Side chains at the interface of a minibinder and a bacterial activating protein

The binder covers a surface made mostly of loops on the bacterial anaerobic ribonucleoside-triphosphate reductase-activating protein. A stretch near the target's N-terminus offers hydrophobic side chains beside a polar strand, and a loop from much later in the chain adds aromatic and charged groups.

Target sequence: MRYGQIRQYDIANGPGIRATVFVTGCSRRCVNCFNEEYQDFNAGSEWTAAETERLISYLQDDTNSGLTLLGGEPMENAEDLLALVQAVRRAVPEKSIWVYSGFLYEEILTQPARKALLEACDVLVDGPFVDAMKDPGLYFRGSSNQRIIDVAKSREAGRAVLLWPDGR

The binder has 78 residues and meets this surface mainly through its first two helices.

Starting binder: SKKMKVTPKILVEGAEQAKEDAEKNPNHLDRVFKYLVFLASKYQKSQEAVDLGKKYEKLEGKERMEALSELLEVFKAL

Predicted starting complex, target first:
Amino acid sequence: MRYGQIRQYDIANGPGIRATVFVTGCSRRCVNCFNEEYQDFNAGSEWTAAETERLISYLQDDTNSGLTLLGGEPMENAEDLLALVQAVRRAVPEKSIWVYSGFLYEEILTQPARKALLEACDVLVDGPFVDAMKDPGLYFRGSSNQRIIDVAKSREAGRAVLLWPDGR
Amino acid sequence: SKKMKVTPKILVEGAEQAKEDAEKNPNHLDRVFKYLVFLASKYQKSQEAVDLGKKYEKLEGKERMEALSELLEVFKAL
């Protein structure tokens, strides 16, 4: 897989201070996408073992709250990201893993590789950015159609279950 | 994991990232601003950051972007 950026101290995309990976590649052509520079599957740099080691070092820092997967579309890189998530779980099992996707929870479940990545994460932020529903006051979302989903509880319930039922 | 040390360097980097992101699209700006103010108050005891947080709530549009630039300058001075 390829990536555009690794942020050591990301405060925008999940709770606390996170290490965030922005992968490249997205087949969706959203108007006013936040990360248009990451849409090209050939953009950015090659992910190697060195990037995995660097990411793990960020996650081991006491200021770090966890890992966020973002970018273009993480579910377009599901197999490579699953391998990364598995390495992270072995090295820092106590850190939370958040994944963003323009696909809905229900859509992700229909594809085995995407489902496997989803089920390896703790939280999914699903849904495309919709400019007409934009709200800068939202927690960890760009538009009100997006959901913050507790992956484990959703699997247990057999449906999307919000991480914060009170509507954060 | 229970102790989180938020240094002026972390606050500066967070504010710079927020400014860069908001220049592309103001997604998350309000929450990120509030969180930066919270971190600066808690870990740096910055009353200037708290005061900017209160000012920010009364601002709109481009003025919120200017407030983010002001917050960045507060963090650089810590």

However plausible they look, all structures and binding effects here are computed predictions, not measurements. Each variant is compared with the template, meaning the best design so far. Target residues are always labelled as such; all others belong to the binder.

1. Q: Is the D30->L + V32->E variant predicted to bind the target more tightly than the starting template? A: No; predicted binding is weaker, and the template stays. In helix 2, D30 rests against target P136, and V32 against target I11 and A12. The variant cannot be placed reliably. Pushing a charge into the hydrophobic contact at position 32 is a plausible cause.

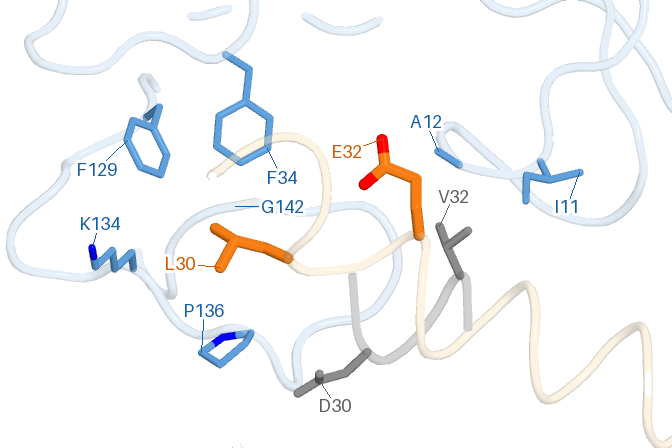
V32->E and D30->L near target I11, A12 and P136, with old side chains gray, new ones orange and target residues blue. Each close-up shows one of several predicted models, with close polar atoms joined by dashes; some don't hold up in repeat predictions, and the text doesn't count them.

2. Q: Might Q17->N + N27->I make this a weaker binder? A: Not weaker; far stronger, in fact, by prediction. In helix 1, N17 keeps the contact with target R7 and adds a hydrogen bond to the backbone of target Y9. In helix 2, I27 gives up a hydrogen bond to the backbone of target G142 but extends its packing to target K134, D135 and P136. E20 also gains a hydrogen bond to target Q5 and a salt bridge to target R7. Either mutation could be responsible, and both enter the template.

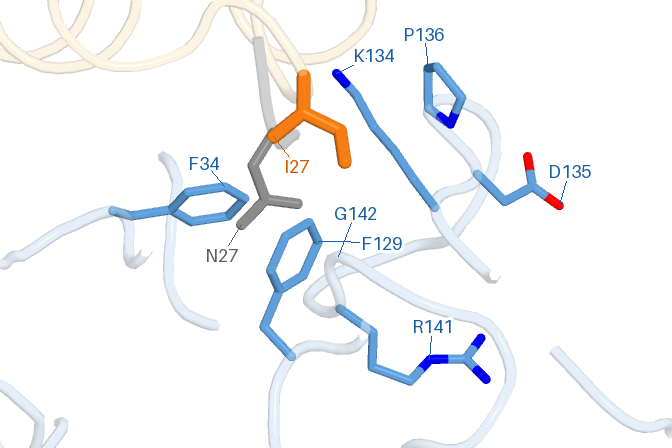
N27->I among target F34, K134, D135, P136 and G142.

3. Q: Is I27->D + A40->G tolerated without loss of affinity? A: No, predicted affinity falls. D27 still meets target K134 and P136 but leaves target F34, D135 and G142, and E20 loses its bond to target Q5. Position 40 has no lasting target contact before or after, yet glycine may destabilize helix 2, so the aspartate cannot be singled out.

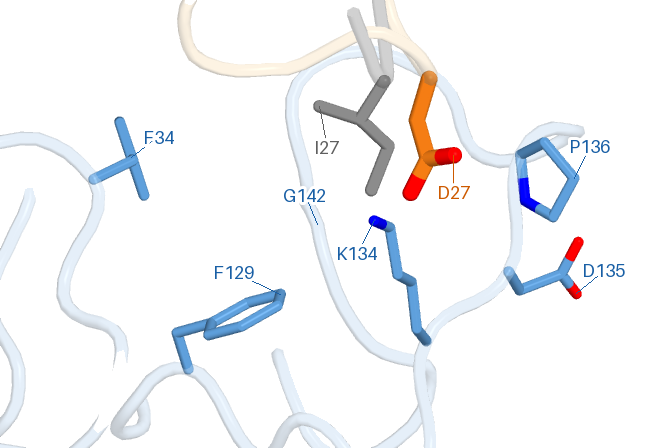
I27->D beside target F34, K134, P136 and G142.

4. Q: Does K5->L + R31->M bind more tightly than the template? A: No; modelled binding is weaker. Loop position 5 only grazes the target with either side chain. M31 retains the arginine's contacts with target Y139 and F140 but lacks its hydrogen bond to the backbone of target A12, while I27 slips off target P136. Which difference matters is unresolved.

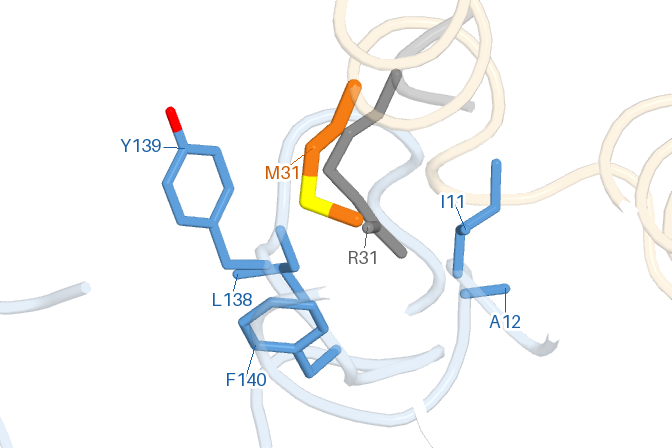
R31->M near target A12, Y139 and F140.

5. Q: Could you tell me whether M4->Y + R31->M weakens binding? A: Yes, this is predicted to be a weaker binder. Y4 loses the loop contact that M4 makes with target T63. The hydrogen bonds from position 31 to target A12 and from E20 to target Q5 also disappear. Two setbacks sharing M31 cast suspicion on methionine there, although neither tests it alone.

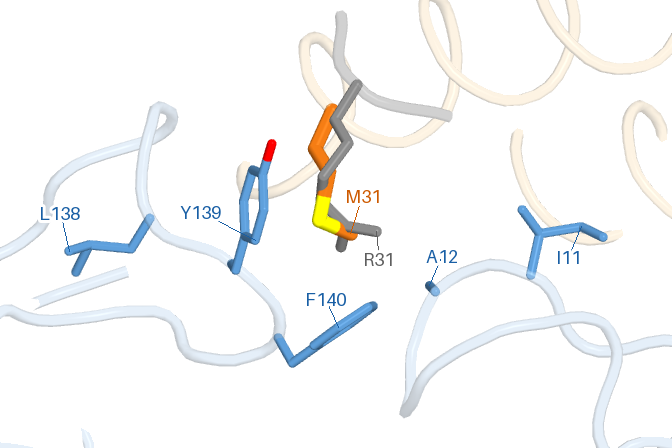
R31->M with target I11, A12, L138, Y139 and F140.

6. Q: Can the binder take A22->V + H28->F without losing affinity? A: No, computed affinity drops sharply. Neither residue at position 22 steadily touches the target. H28 lies against target R141, whereas F28 also reaches target F34 and G142, the very contacts that I27 now loses. The ring may be displacing its neighbour, though valine, a poor helix former, could also strain helix 1.

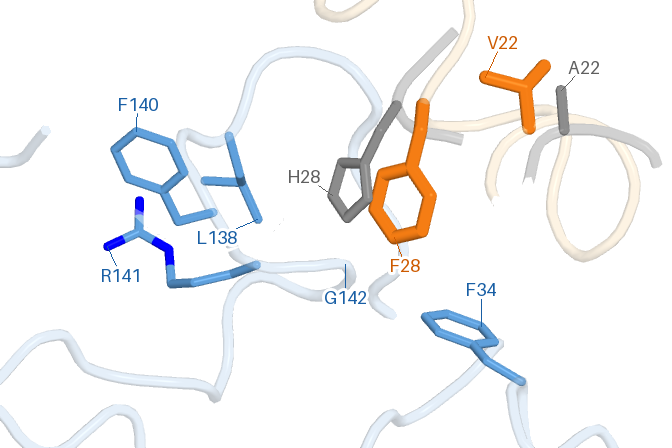
H28->F and A22->V, shown with target F34, R141 and G142.

7. Q: Does N17->L + R31->F give tighter binding than the template? A: No; predicted binding is far weaker, and no dependable model of the complex emerges. The template's N17 and R31 hydrogen-bond to the target backbone at Y9 and A12, respectively. Neither new side chain can do that, but their separate costs are unknown.

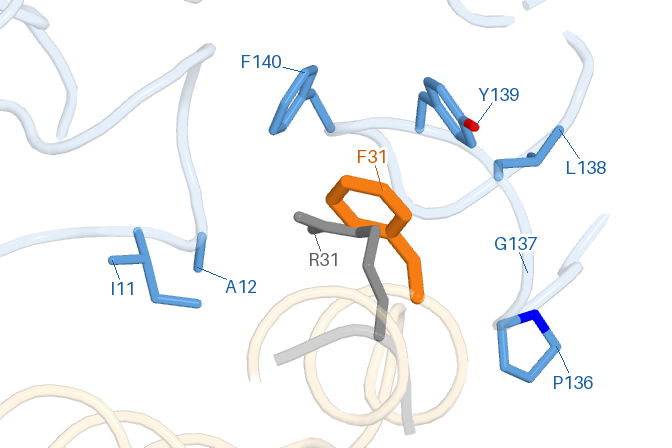
R31->F near target A12, Y139 and F140.

8. Q: Would G14->A + D21->S + I27->D make a weaker binder? A: No, a stronger one is predicted, and all three join the template. S21 trades a salt bridge with target R7 for a hydrogen bond and removes a negative charge close to target D10. D27 now forms a salt bridge with target K134 while touching target P136. A14, like the glycine, only brushes target Y9 and I11, but may steady helix 1. Nearby, A18 meets target I11, R31 bonds to that residue's backbone, and the backbone of N17 bonds to target R7. Since I27->D also appears in variant 3, its companions evidently matter.

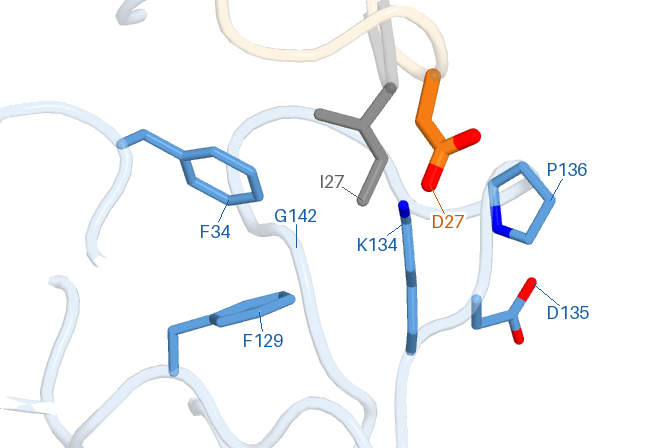
I27->D alongside target K134, D135 and P136.

9. Q: Is K5->E + E20->M + L39->R tolerated with affinity intact? A: No, much predicted affinity is lost, and the binder's placement is uncertain. Methionine cannot reproduce the polar bonds from E20 to target Q5 and R7. Arginine puts a charge where L39 meets hydrophobic target I17, and E5 could be repelled by target D62. Any of these might contribute.

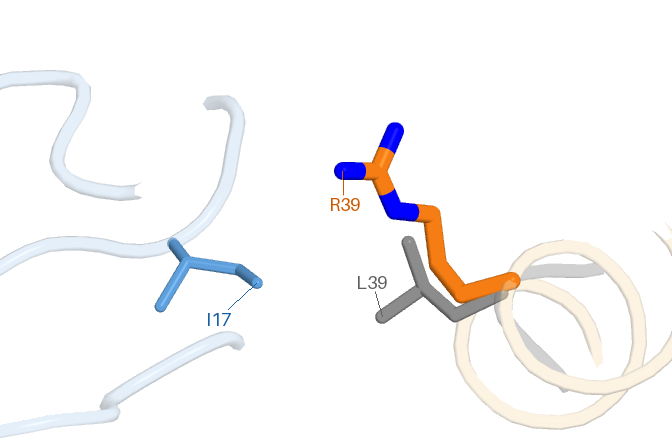
L39->R near target I17, with the variant laid onto the template's pose.

10. Q: Does K2->E + I10->A + L36->I hold the target more tightly? A: No; computed binding is far weaker. I10 spans target Y9 and T63, whereas A10 reaches only the tyrosine, although M4 picks up target T63. I36 keeps the contact with target I11, and position 2 has no steady partner either way. Lost hydrophobic bulk at position 10 is a reasonable suspect, but these modest contact changes do not fully explain so large a drop.

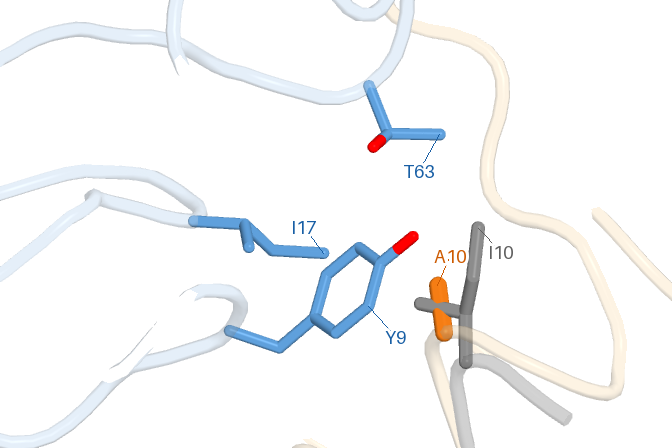
I10->A beside target Y9, I17 and T63.

11. Q: Might V6->M + A14->Y + V32->W weaken the binder? A: Yes, greatly, according to the prediction, which finds no convincing bound arrangement. All three side chains grow. V6 and A14 only skim the target, but V32 already sits against target I11 and A12, where tryptophan may well be too large.

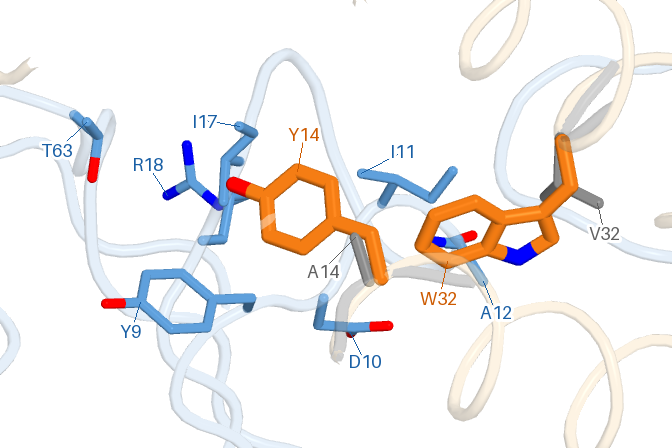
V32->W and A14->Y near target Y9, I11 and A12, with the variant laid onto the template's pose.

12. Q: Is affinity preserved with N17->F + Y35->L? A: No, the predicted loss is large, and the new contacts cannot be assigned reliably. Phenylalanine cannot supply the hydrogen bond from the N17 side chain to the backbone of target Y9. Leucine may also fall short of the surface that Y35 covers on target I11 and G16. Together with variant 7, this suggests that position 17 suits a small polar residue.

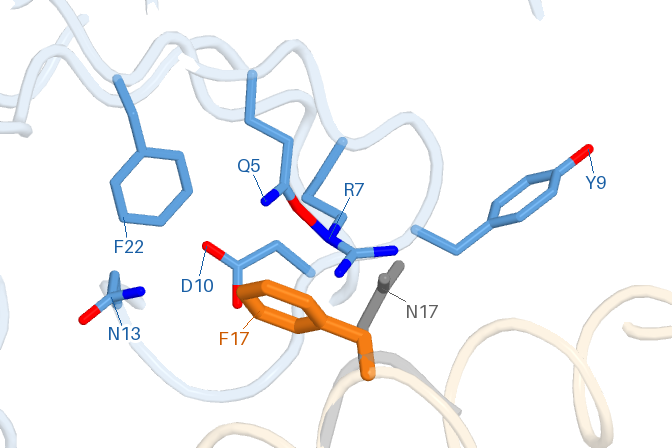
N17->F among target Q5, R7, Y9 and D10.

13. Q: Does I10->W + L39->F bind more tightly than the template? A: No; binding is expected to be far weaker, with no trustworthy placement. In the template, I10 fits against target Y9 and T63, and L39 against target I17. Both replacements remain hydrophobic, so their size or shape is the likelier problem.

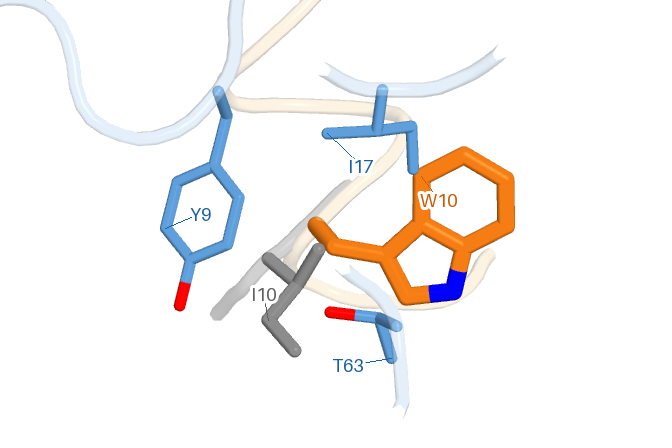
I10->W near target Y9, I17 and T63.

14. Q: Could you tell me if H28->Y + R31->F makes a weaker binder? A: Not weaker, just about equivalent by prediction, so the template stays. Y28, like the histidine, makes only glancing contacts. F31 loses the arginine's hydrogen bonds to the backbone of target I11 and A12 but stays against target Y139 and F140. Packing between aromatic rings may compensate, which points toward N17->L as the main trouble in variant 7.

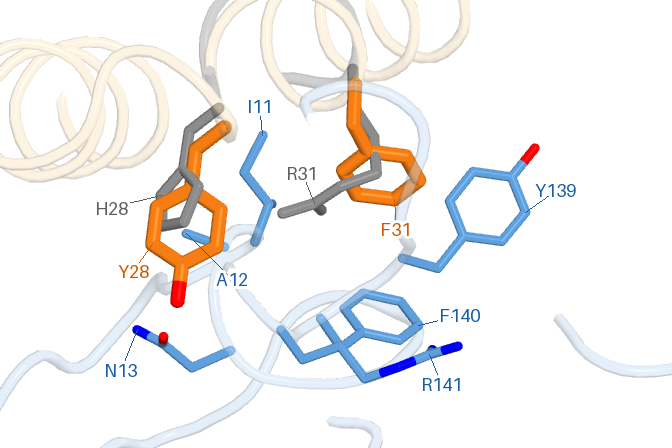
R31->F and H28->Y with target A12, N13, Y139 and F140.

15. Q: Is H28->V + R31->Y tolerated without loss of affinity? A: Yes, and predicted affinity even improves, so both enter the template. V28 drops the histidine's faint contacts with target A12 and N13. Y31 gives up the arginine's bonds to the target backbone and keeps its contacts with target Y139 and F140. A ring plausibly suits those aromatic partners, but the contacts alone do not explain the gain.

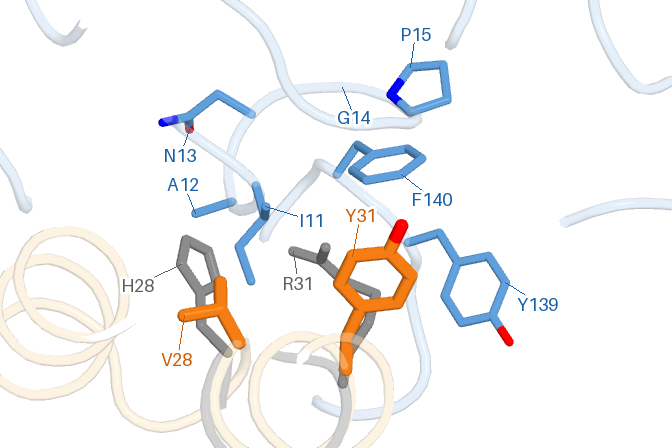
R31->Y and H28->V with target A12, N13, Y139 and F140.

16. Q: Does A14->L + D27->T bind the target more tightly? A: No, modelled binding is essentially unchanged, and the template is kept. L14 reaches target Y9, D10 and I17, while L39 loses its hold on target I17. T27 gives up the salt bridge but lies against target K134, D135 and P136. The gains and losses may cancel.

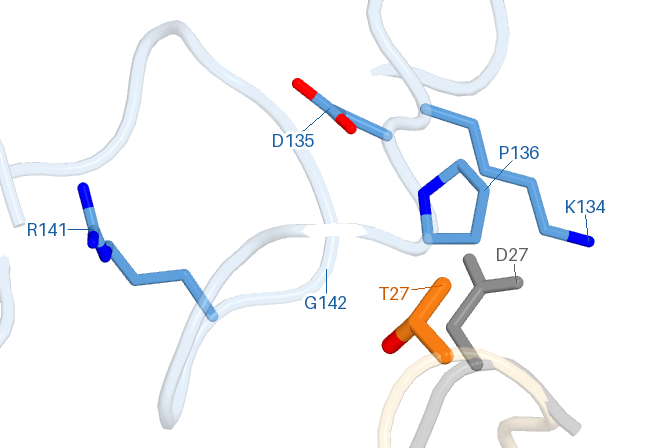
D27->T beside target K134, D135 and P136.

17. Q: Would A14->K + V32->M weaken binding? A: Yes, a far weaker binder is predicted, with no reliable position on the target. Lysine brings a charge close to target Y9 and I11, and methionine lengthens a side chain already touching target I11 and A12. Either could interfere, though every variant that has replaced V32 has fared worse.

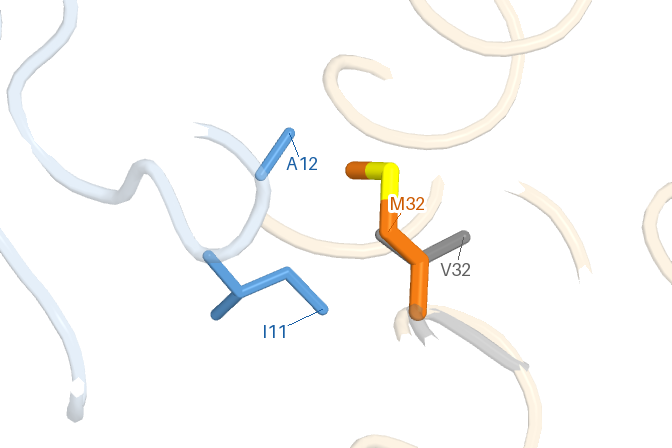
V32->M near target I11 and A12, with the variant laid onto the template's pose.

18. Q: Is E13->K + D27->L + Y31->W tolerated without loss of affinity? A: Yes, with predicted affinity about unchanged; the template stays. Position 13 touches target Y9 with either charge. L27 exchanges the salt bridge to target K134 for packing against target F129, P136 and G142. W31 keeps target Y139 and F140 and adds a hydrogen bond to the backbone of target I11, while E20 loses its bond to target Q5. These trades appear to balance.

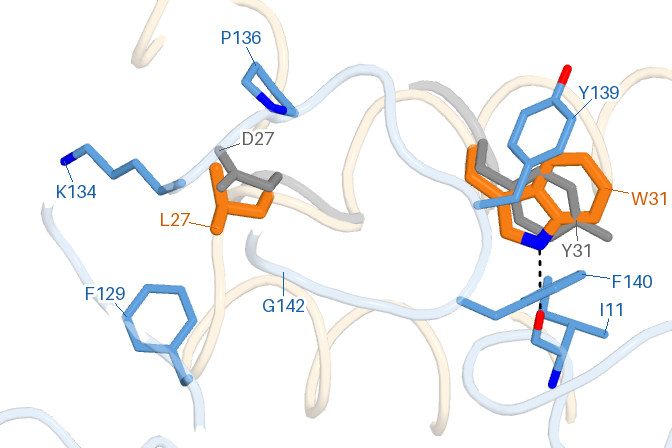
D27->L and Y31->W among target I11, F129, P136, Y139 and F140.

The best design overall is variant 15, predicted to bind far better than the start. Relative to the start, it carries G14->A + Q17->N + D21->S + N27->D + H28->V + R31->Y.

Final binder: SKKMKVTPKILVEAAENAKESAEKNPDVLDYVFKYLVFLASKYQKSQEAVDLGKKYEKLEGKERMEALSELLEVFKAL

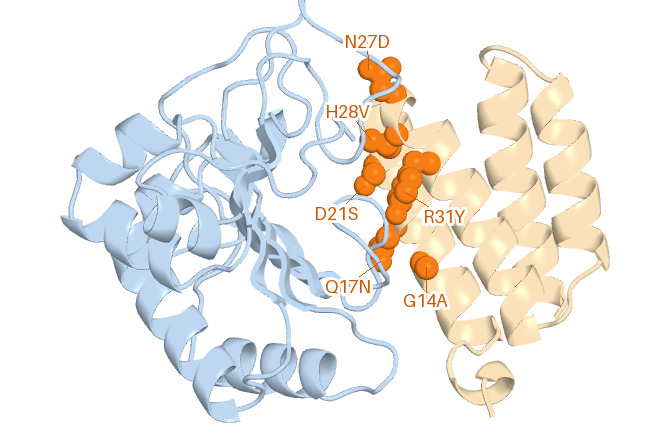
The whole final complex, with the target pale blue, the binder pale orange and side chains that differ from the start as orange spheres.

What does this target want from a binder? Because the mutations come in groups, preferences at single positions are inferences. The predictions favor a closely fitted hydrophobic face: I10 on target Y9 and T63; A18, V32, Y35 and L36 around target I11; and L39 on target I17. Beside it they favor polar side chains, with N17 bonding to the backbone of target Y9, E20 and a neutral S21 engaging target R7, and K24 pairing with target E37.

Along the target's later loop, the predictions allow more choice. Position 31 suits an aromatic ring against target Y139 and F140, with tyrosine in the best design. Position 27 can pair an aspartate with target K134 or use threonine or leucine for packing. The predictions favor avoiding charge or extra bulk at positions 32 and 39, a much smaller or larger residue at 10, and a hydrophobic replacement for N17.